A protein surface that mixes exposed nonpolar side chains with charged ones poses a double problem: a binder must cover the greasy parts while finding partners for any polar groups it takes out of water. Such a site, formed by loops, helices and a short stretch of strand, was presented by the thioredoxin-dependent peroxiredoxin of a Candidatus Woesearchaeota archaeon. All structures and judgments of binding here came from computation, and none from measurement.

The target had the sequence MANINEKAPDFISTDETGKEVRFSSLFGRQKILLYFYPLDWSPVCSVQHKDFCAEYDKFEDADTLIVAVSTDHKFSHAAFKQNLGAKYILLSDPEKKVIKAYGVDFEGKQHSQRAYFIIDKQGIVRWKHVEESTGNKRSNGELLEALRSIK

The starting design, a 94-residue minibinder, was DKVITVTVTVTIEVDDDGFVTVTVTVNIPNKKEPYTVTRKVKVPNLVNVIIIVALDDDDDDKGKKNVVVLIKFFYPDDDDDYGRVTFLFPFPIN

Co-folded model of the target and the binder:
């Protein structure tokens, strides 16, 4: 479970290039928006990723790295990232290990709930939101407001 | 510096009972016979298919290289959600 004002659960996952990433190795340089989404190529997920891409310079200006997690295979992630033109990391969690560690499992489904965690430069969770429905998402404006309030 | 042209043919047939038969044929120039694989699965109310062809290079110095064909079938699920059936087919090229 990832709780506000506590250390973000660490993990090892595979990025879209097939490289292993230890999550804590990303701490220190930038804030992290850790984003869990149900499925590559689905309508709501595609809109959220396009919104991130369209305004990625604003996330960079907020000193933020986006890290996205889904249960899709790394080859699906690679193709999805290329289609989007995304500049951020897509991590594969097919066994739901990361999803369960963060408490965002959608029980009985092949995926997570849609959820957002903001992790500061010290690796501490400072903000989180979990959607009640896979049809819901946060706006960039809301996410950026939260990011800018965190050092 | 070496260019290898691989031909991938994917045939997808859907019957009235909701069965999807997928046949993948991969022709590699230095192989005498193409690879062929067939799978049949029930995917009622199929709404989308994503086909991805990729190179899987486990070790750039000593690993085997495969052409990987990943096929995702999407169907409606409960609560305006989506289910999927995914096939991943590796085909050695070395």
């Amino acid at each position: 479970m990832a709780n506000i004002n506590e250390k973000a659960p660490d993990f090892i996952s595979t990025d879209e290039t097939g490289k292993e990433v230890r999550f804590s190795s990303l701490f220190g340089r930038q804030k992290i928006l850790l984003y869990f989404y149900p499925l590559d190529w689905s309508p709501v997920c595609s809109v959220q990723h396009k919104d991130f891409c369209a305004e990625y310079d604003k996330f960079e200006d907020a000193d933020t790295l986006i890290v996205a997690v889904s249960t899709d295979h790394k080859f699906s992630h690679a193709a999805f990232k290329q289609n989007l033109g995304a500049k951020y990391i897509l991590l594969s969690d097919p066994e739901k290990k990361v999803i369960k560690a963060y408490g965002v499992d959608f029980e009985g489904k092949q995926h997570s709930q849609r959820a957002y965690f903001i992790i500061d430069k010290q690796g501490i969770v400072r903000w989180k939101h979990v959607e009640e429905s896979t049809g819901n998402k946060r706006s960039n404006g809301e996410l950026l407001e939260a990011l800018r309030s965190i050092k | 510096d070496k260019v290898i042209t691989v031909t991938v043919t994917v045939t997808i047939e859907v019957d009235d009972d909701g069965f999807v038969t997928v046949t993948v044929t991969v022709n590699i120039p230095n192989k005498k016979e193409p690879y062929t694989v067939t799978r049949k699965v029930k995917v009622p109310n199929l709404v989308n298919v994503i086909i991805i062809v990729a190179l899987d290079d486990d070790d750039d110095d000593k690993g085997k290289k495969n052409v990987v064909v990943l096929i995702k079938f999407f169907y409606p699920d409960d609560d305006d959600d989506y289910g999927r059936v995914t096939f991943l087919f590796p085909f050695p090229i070395n």

The binder met the target through its fourth, fifth and sixth strands. Each mutant was made from the template, the best design up to that point, and compared with it.

The substitution of leucine 70 to methionine was predicted to be tolerated, with no advantage. On the fifth strand, the leucine had rested against the target's His73, and the more flexible methionine also reached Phe75 and Ser76. Elsewhere, the binder's Phe74 gained contact with the target's Trp41, while its Lys72 lost a hydrogen bond to Ser76. These changes may have offset one another, and the template was unchanged.

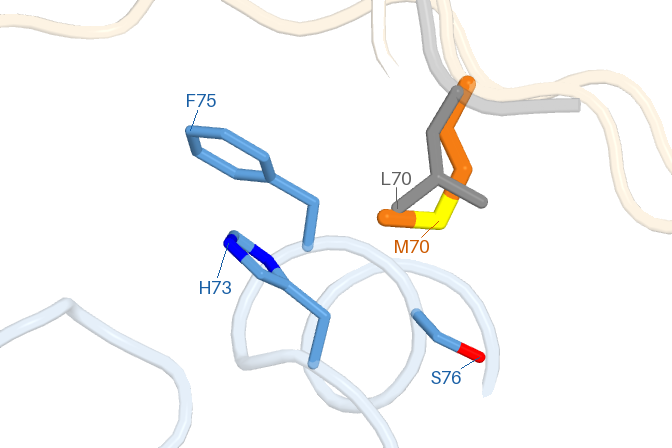
Leucine 70 to methionine beside the target's His73, Phe75 and Ser76, with the old side chain in gray, the new one in orange and target residues in blue. Here and below, any dashes link polar atoms that lie close in one sampled model; the text follows the consensus of the predictions, so the two can differ.

Changing phenylalanine 74 to aspartate together with aspartate 77 to tyrosine was expected to hurt. The phenylalanine had lain against the target's Leu39, whereas Asp74 found no lasting partner. Farther along the fifth strand, Tyr77 gave up a salt bridge to the target's Lys109, leaning on that lysine and hydrogen bonding to Gln110 instead. The binder's Lys72 again lost its bond to Ser76. Either substitution could have been responsible, and neither was kept.

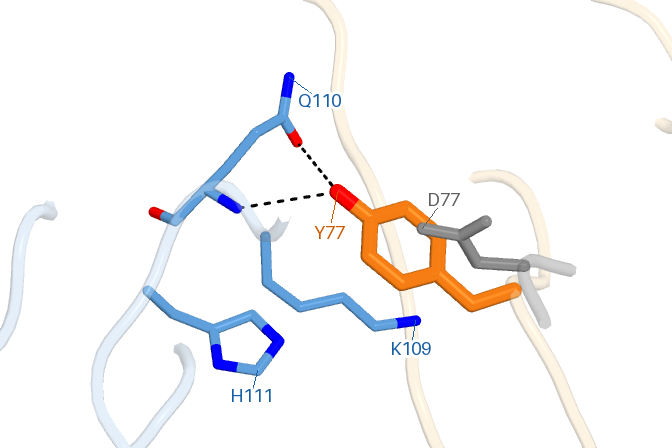
Aspartate 77 to tyrosine, with the target's Lys109, Gln110 and His111.

Phenylalanine 74 to leucine gave a predicted gain. The leucine preserved the contact with the target's Leu39 and added Trp41. On the sixth strand, the binder's Asp81 now touched and hydrogen bonded to the target's Thr134, and its Tyr82 reached Ser42. A compact, branched side chain probably fitted this nonpolar patch better than a flat ring and let the neighboring strand settle. This mutant became the template.

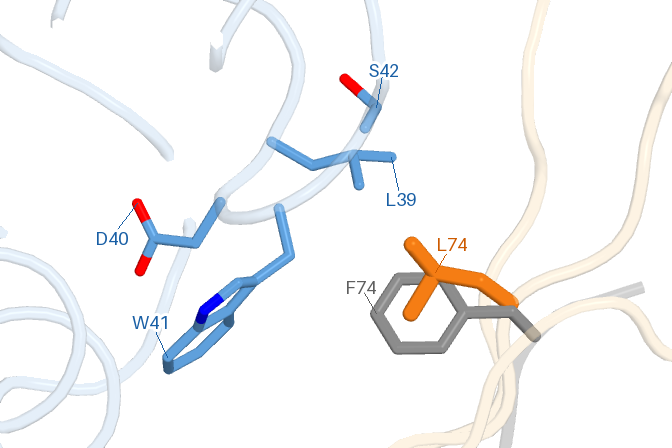
Phenylalanine 74 to leucine, with the target's Leu39, Asp40, Trp41 and Ser42.

A mutant combining phenylalanine 73 to leucine with tyrosine 82 to tryptophan was favored by the calculation. Position 73, on the fifth strand, had no persistent contact with the target in either form, and Trp82 lay against the target's Ser42 and Pro43 just as the tyrosine had. The contacts therefore did not explain the result. Aromatic rings pack well against proline, and the larger indole may have covered it more fully, but neither substitution was examined alone. Both were carried forward.

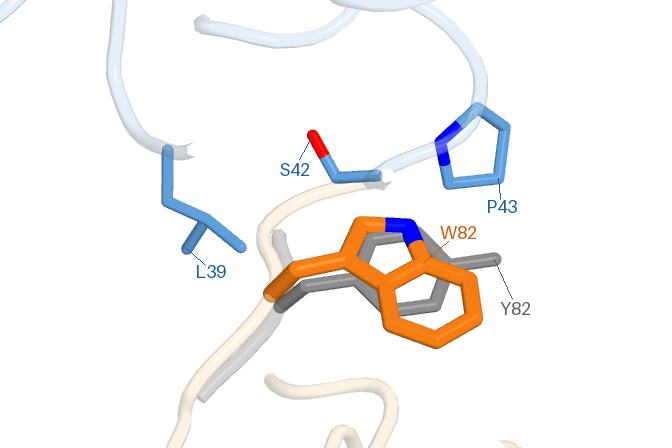
Tyrosine 82 to tryptophan, with the target's Leu39, Ser42 and Pro43.

Lysine 72 to isoleucine was expected to enhance affinity. The lysine had formed a salt bridge with the target's Asp72 and a hydrogen bond with Ser76, whereas the isoleucine only grazed Trp41 and Ser76. Nearby, the binder's Leu70 shifted from the target's His73 to Phe75 and Ser76. A salt bridge must repay the cost of removing its charges from water, and this one may not have done so. Isoleucine is also well suited to a strand. The substitution entered the template.

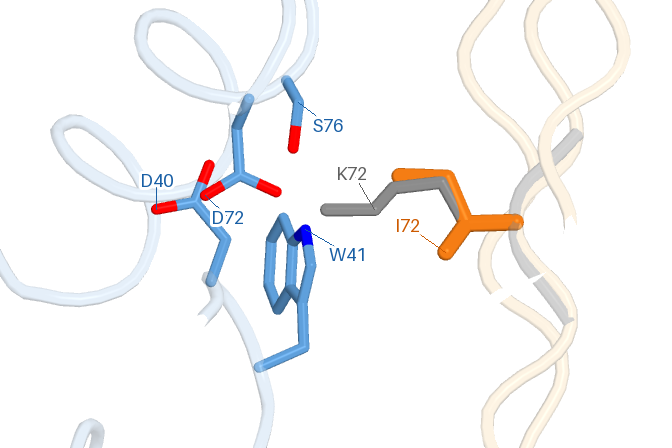
Lysine 72 to isoleucine, with the target's Asp40, Trp41, Asp72 and Ser76.

With aspartate 78 to tryptophan, predicted binding stayed about the same. The aspartate, on the fifth strand, had only brushed the target's Lys109. The tryptophan lay against that lysine and made a hydrogen bond involving the backbone, but these additions apparently counted for little. The template retained Asp78.

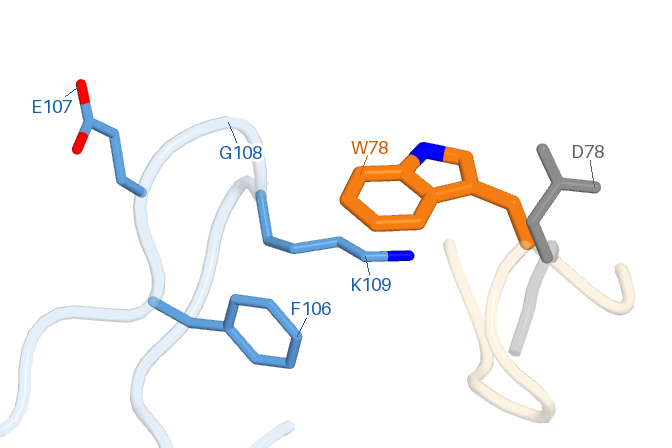
Aspartate 78 to tryptophan, with the target's Phe106, Glu107, Gly108 and Lys109.

Aspartate 80 to glutamine was predicted to be neutral. In the loop between the fifth and sixth strands, both side chains made only glancing contact with the target's Ser133, Thr134 and Gly135. The negative charge seemed dispensable, but its removal gave no reason to replace the template.

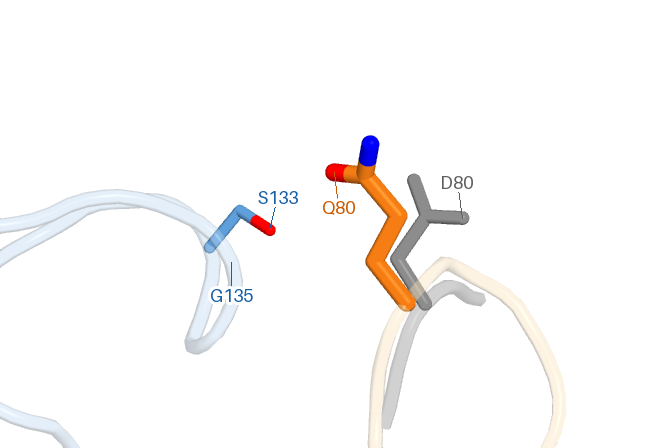
Aspartate 80 to glutamine, with the target's Ser133 and Gly135.

The calculation was indifferent to asparagine 48 to aspartate. Neither residue at this fourth-strand position held a contact with the target, so the new charge presumably faced water. The substitution was set aside.

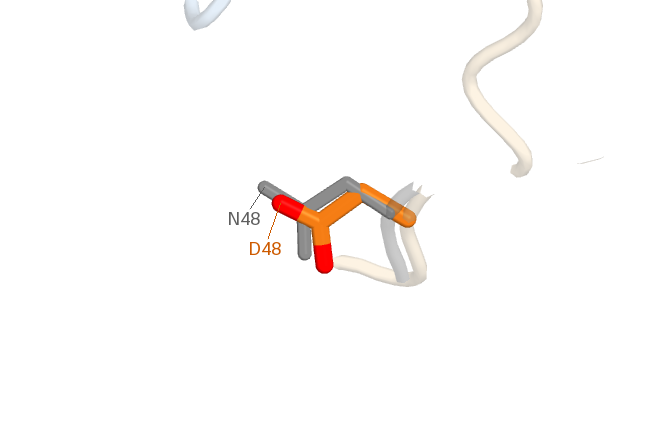
Asparagine 48 to aspartate, with no target residue close enough to be drawn.

Aspartate 79 to glutamine, paired with aspartate 80 to glutamate, produced neither a predicted gain nor a loss. Gln79 gave up a faint contact with the target's Ser133. Glu80, longer than the aspartate that had skimmed the target, formed a hydrogen bond to Ser133 and a backbone hydrogen bond with Thr134. Such bonds from a loop may merely replace bonds to water, and the pair was not adopted.

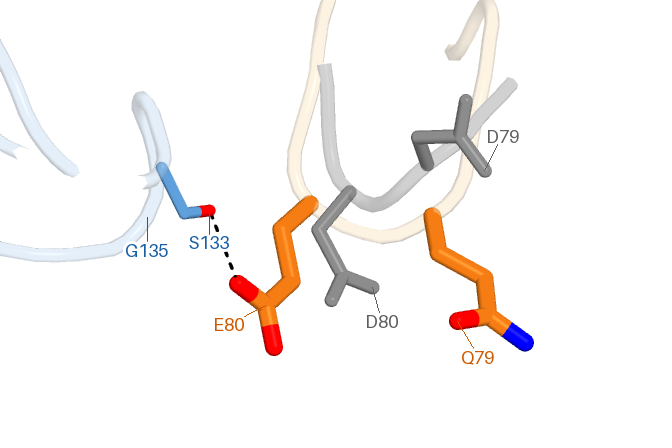
Aspartate 79 to glutamine and aspartate 80 to glutamate, with the target's Ser133 and Gly135.

Arginine 84 to histidine was predicted to be severely damaging. From the sixth strand, the arginine had packed against the target's Leu39 and Asp72, formed a salt bridge with that aspartate, and hydrogen bonded to Thr71, including its backbone. The shorter, largely uncharged histidine kept only Leu39. The binder's Leu74 also left Trp41, and its Asp81 exchanged Lys109 and His111 for the target's Ser42 and Val44. Despite a new backbone hydrogen bond from the binder's Asp79 to Ser133, these changes suggested that the arginine had held the surrounding interface in position. The template kept it.

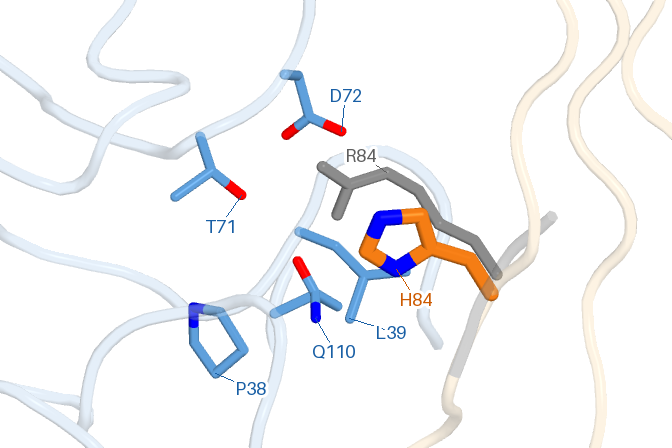
Arginine 84 to histidine, with the target's Pro38, Leu39, Thr71, Asp72 and Gln110.

Aspartate 80 to histidine was expected neither to help nor to hurt. Like the aspartate, the ring only skirted the target's Ser133, Thr134 and Gly135, further evidence of a permissive loop position. The template stood.

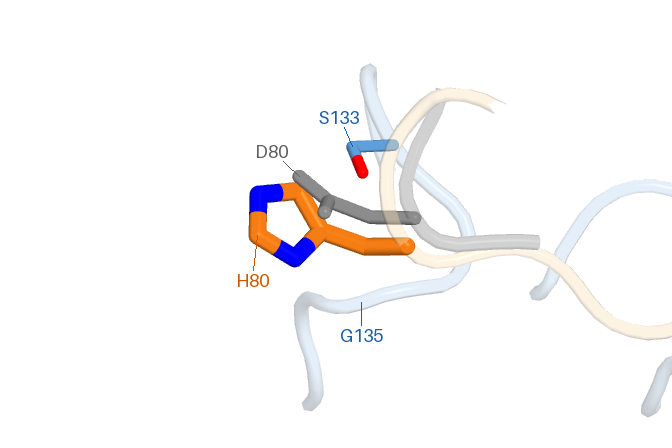
Aspartate 80 to histidine, with the target's Ser133 and Gly135.

Valine 68 to proline, made with tryptophan 82 to phenylalanine, brought a large predicted loss. Pro68 lacked the valine's contact with the target's Phe75, and Phe82 left Ser42 and Pro43 for marginal contacts with Leu39, Lys109 and His111. The binder's Leu74 lost Trp41, and its Asp81 no longer packed against Thr134. Proline has no backbone amide hydrogen and may have distorted the fifth strand, but its effect could not be separated from that of the smaller ring. Both substitutions were discarded.

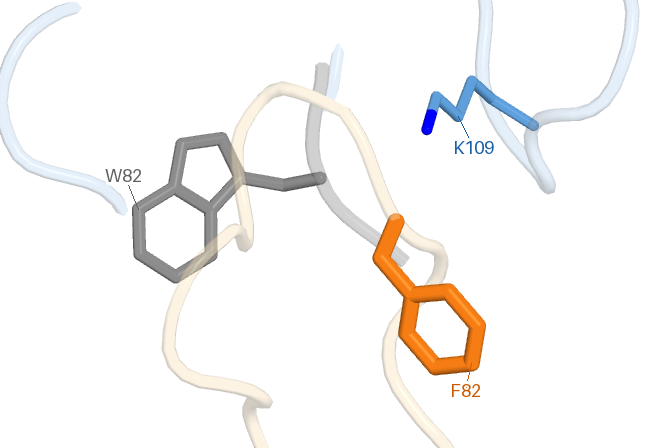
Tryptophan 82 to phenylalanine near the target's Lys109, with the old binder laid onto the new pose.

Isoleucine 50 to lysine was predicted to be tolerated. From the fourth strand, both residues rested on the target's Trp41, the lysine probably using its methylene groups while leaving its charge in water. With no improvement, Ile50 remained.

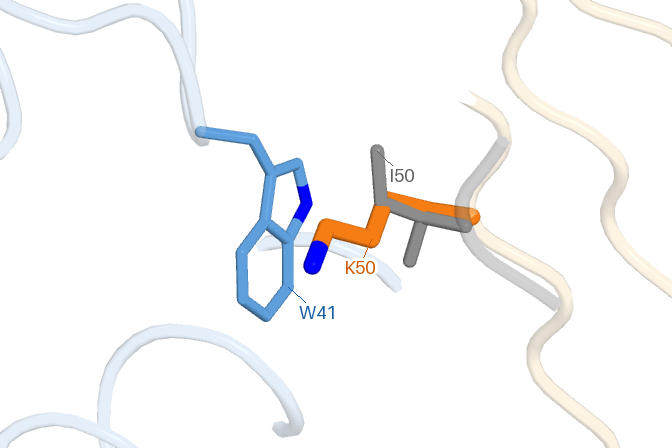
Isoleucine 50 to lysine, with the target's Trp41.

Arginine 84 to glutamate was expected to reduce affinity. The glutamate still touched the target's Leu39, but lost the bonds to Thr71 and placed a negative charge near Asp72. The binder's Leu74 lost Trp41, and its Asp81 moved from Lys109 and His111 to the target's Ser42, Val44 and Arg114. Repulsion could not be the whole explanation at this position, since histidine had fared worse without it. The mutant was not retained.

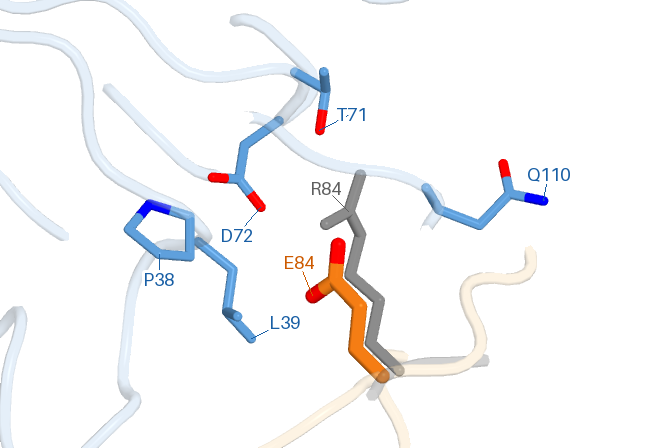
Arginine 84 to glutamate, with the target's Pro38, Leu39, Thr71, Asp72 and Gln110.

Arginine 84 to leucine was disfavored by the calculation. The leucine packed against the target's Leu39, and a backbone hydrogen bond formed with Gln110, but the interactions with Thr71 and Asp72 disappeared, as did the contact between the binder's Leu74 and Trp41. Every replacement had kept Leu39 and lost the polar network, implying that the guanidinium group was what mattered. Arg84 stayed.

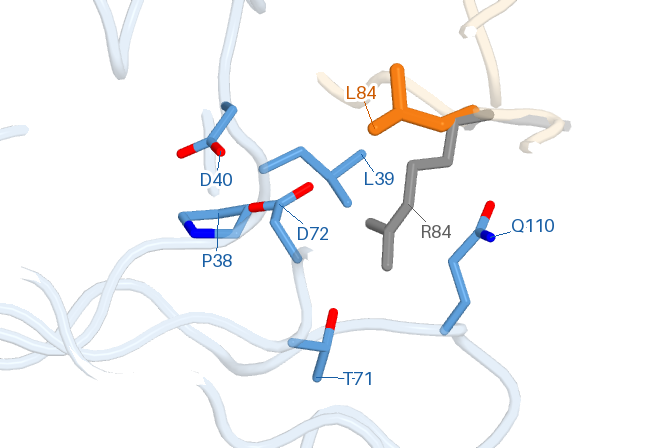
Arginine 84 to leucine, with the target's Pro38, Leu39, Asp40, Thr71, Asp72 and Gln110.

The best design thus carried lysine 72 to isoleucine, phenylalanine 73 to leucine, phenylalanine 74 to leucine and tyrosine 82 to tryptophan. Its interface was modelled with confidence, and it was predicted to bind far better than the starting design.

Its sequence was DKVITVTVTVTIEVDDDGFVTVTVTVNIPNKKEPYTVTRKVKVPNLVNVIIIVALDDDDDDKGKKNVVVLIILLYPDDDDDWGRVTFLFPFPIN

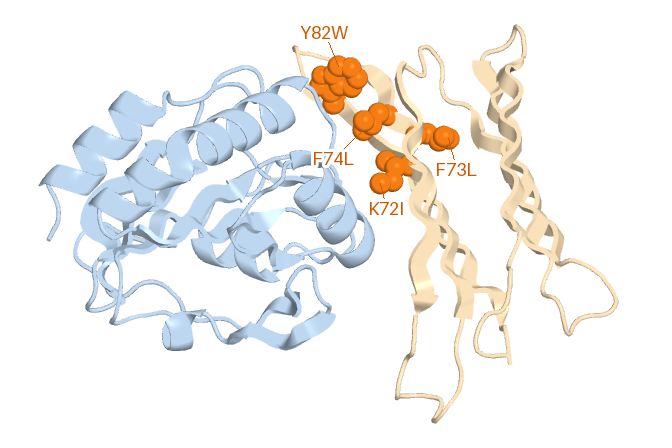
The final complex, with the target in pale blue, the binder in pale orange and the side chains that differ from the start as orange spheres.

For this target, the predictions favored arginine at binder position 84, where it reached past the target's Leu39 to Thr71 and Asp72. Around it they favored leucine at 74 against Trp41 and Ser42, isoleucine rather than lysine at 72, and tryptophan at 82 over Ser42 and Pro43, although the tryptophan's benefit was seen only together with Leu73. The binder's nonpolar Ile52, Ala54, Val68 and Leu70 covered the target's Phe75, while Leu88 met His73 and Ile50 met Trp41. Its Asp77 and Asp81 paired with Lys109, and Asp81 also bonded to His111 and Thr134. The substitutions tried at positions 48, 50, 70 and 78 to 80 made little predicted difference. The calculations argued against replacing Arg84, against aspartate at 74 combined with tyrosine at 77, and against proline at 68 combined with phenylalanine at 82.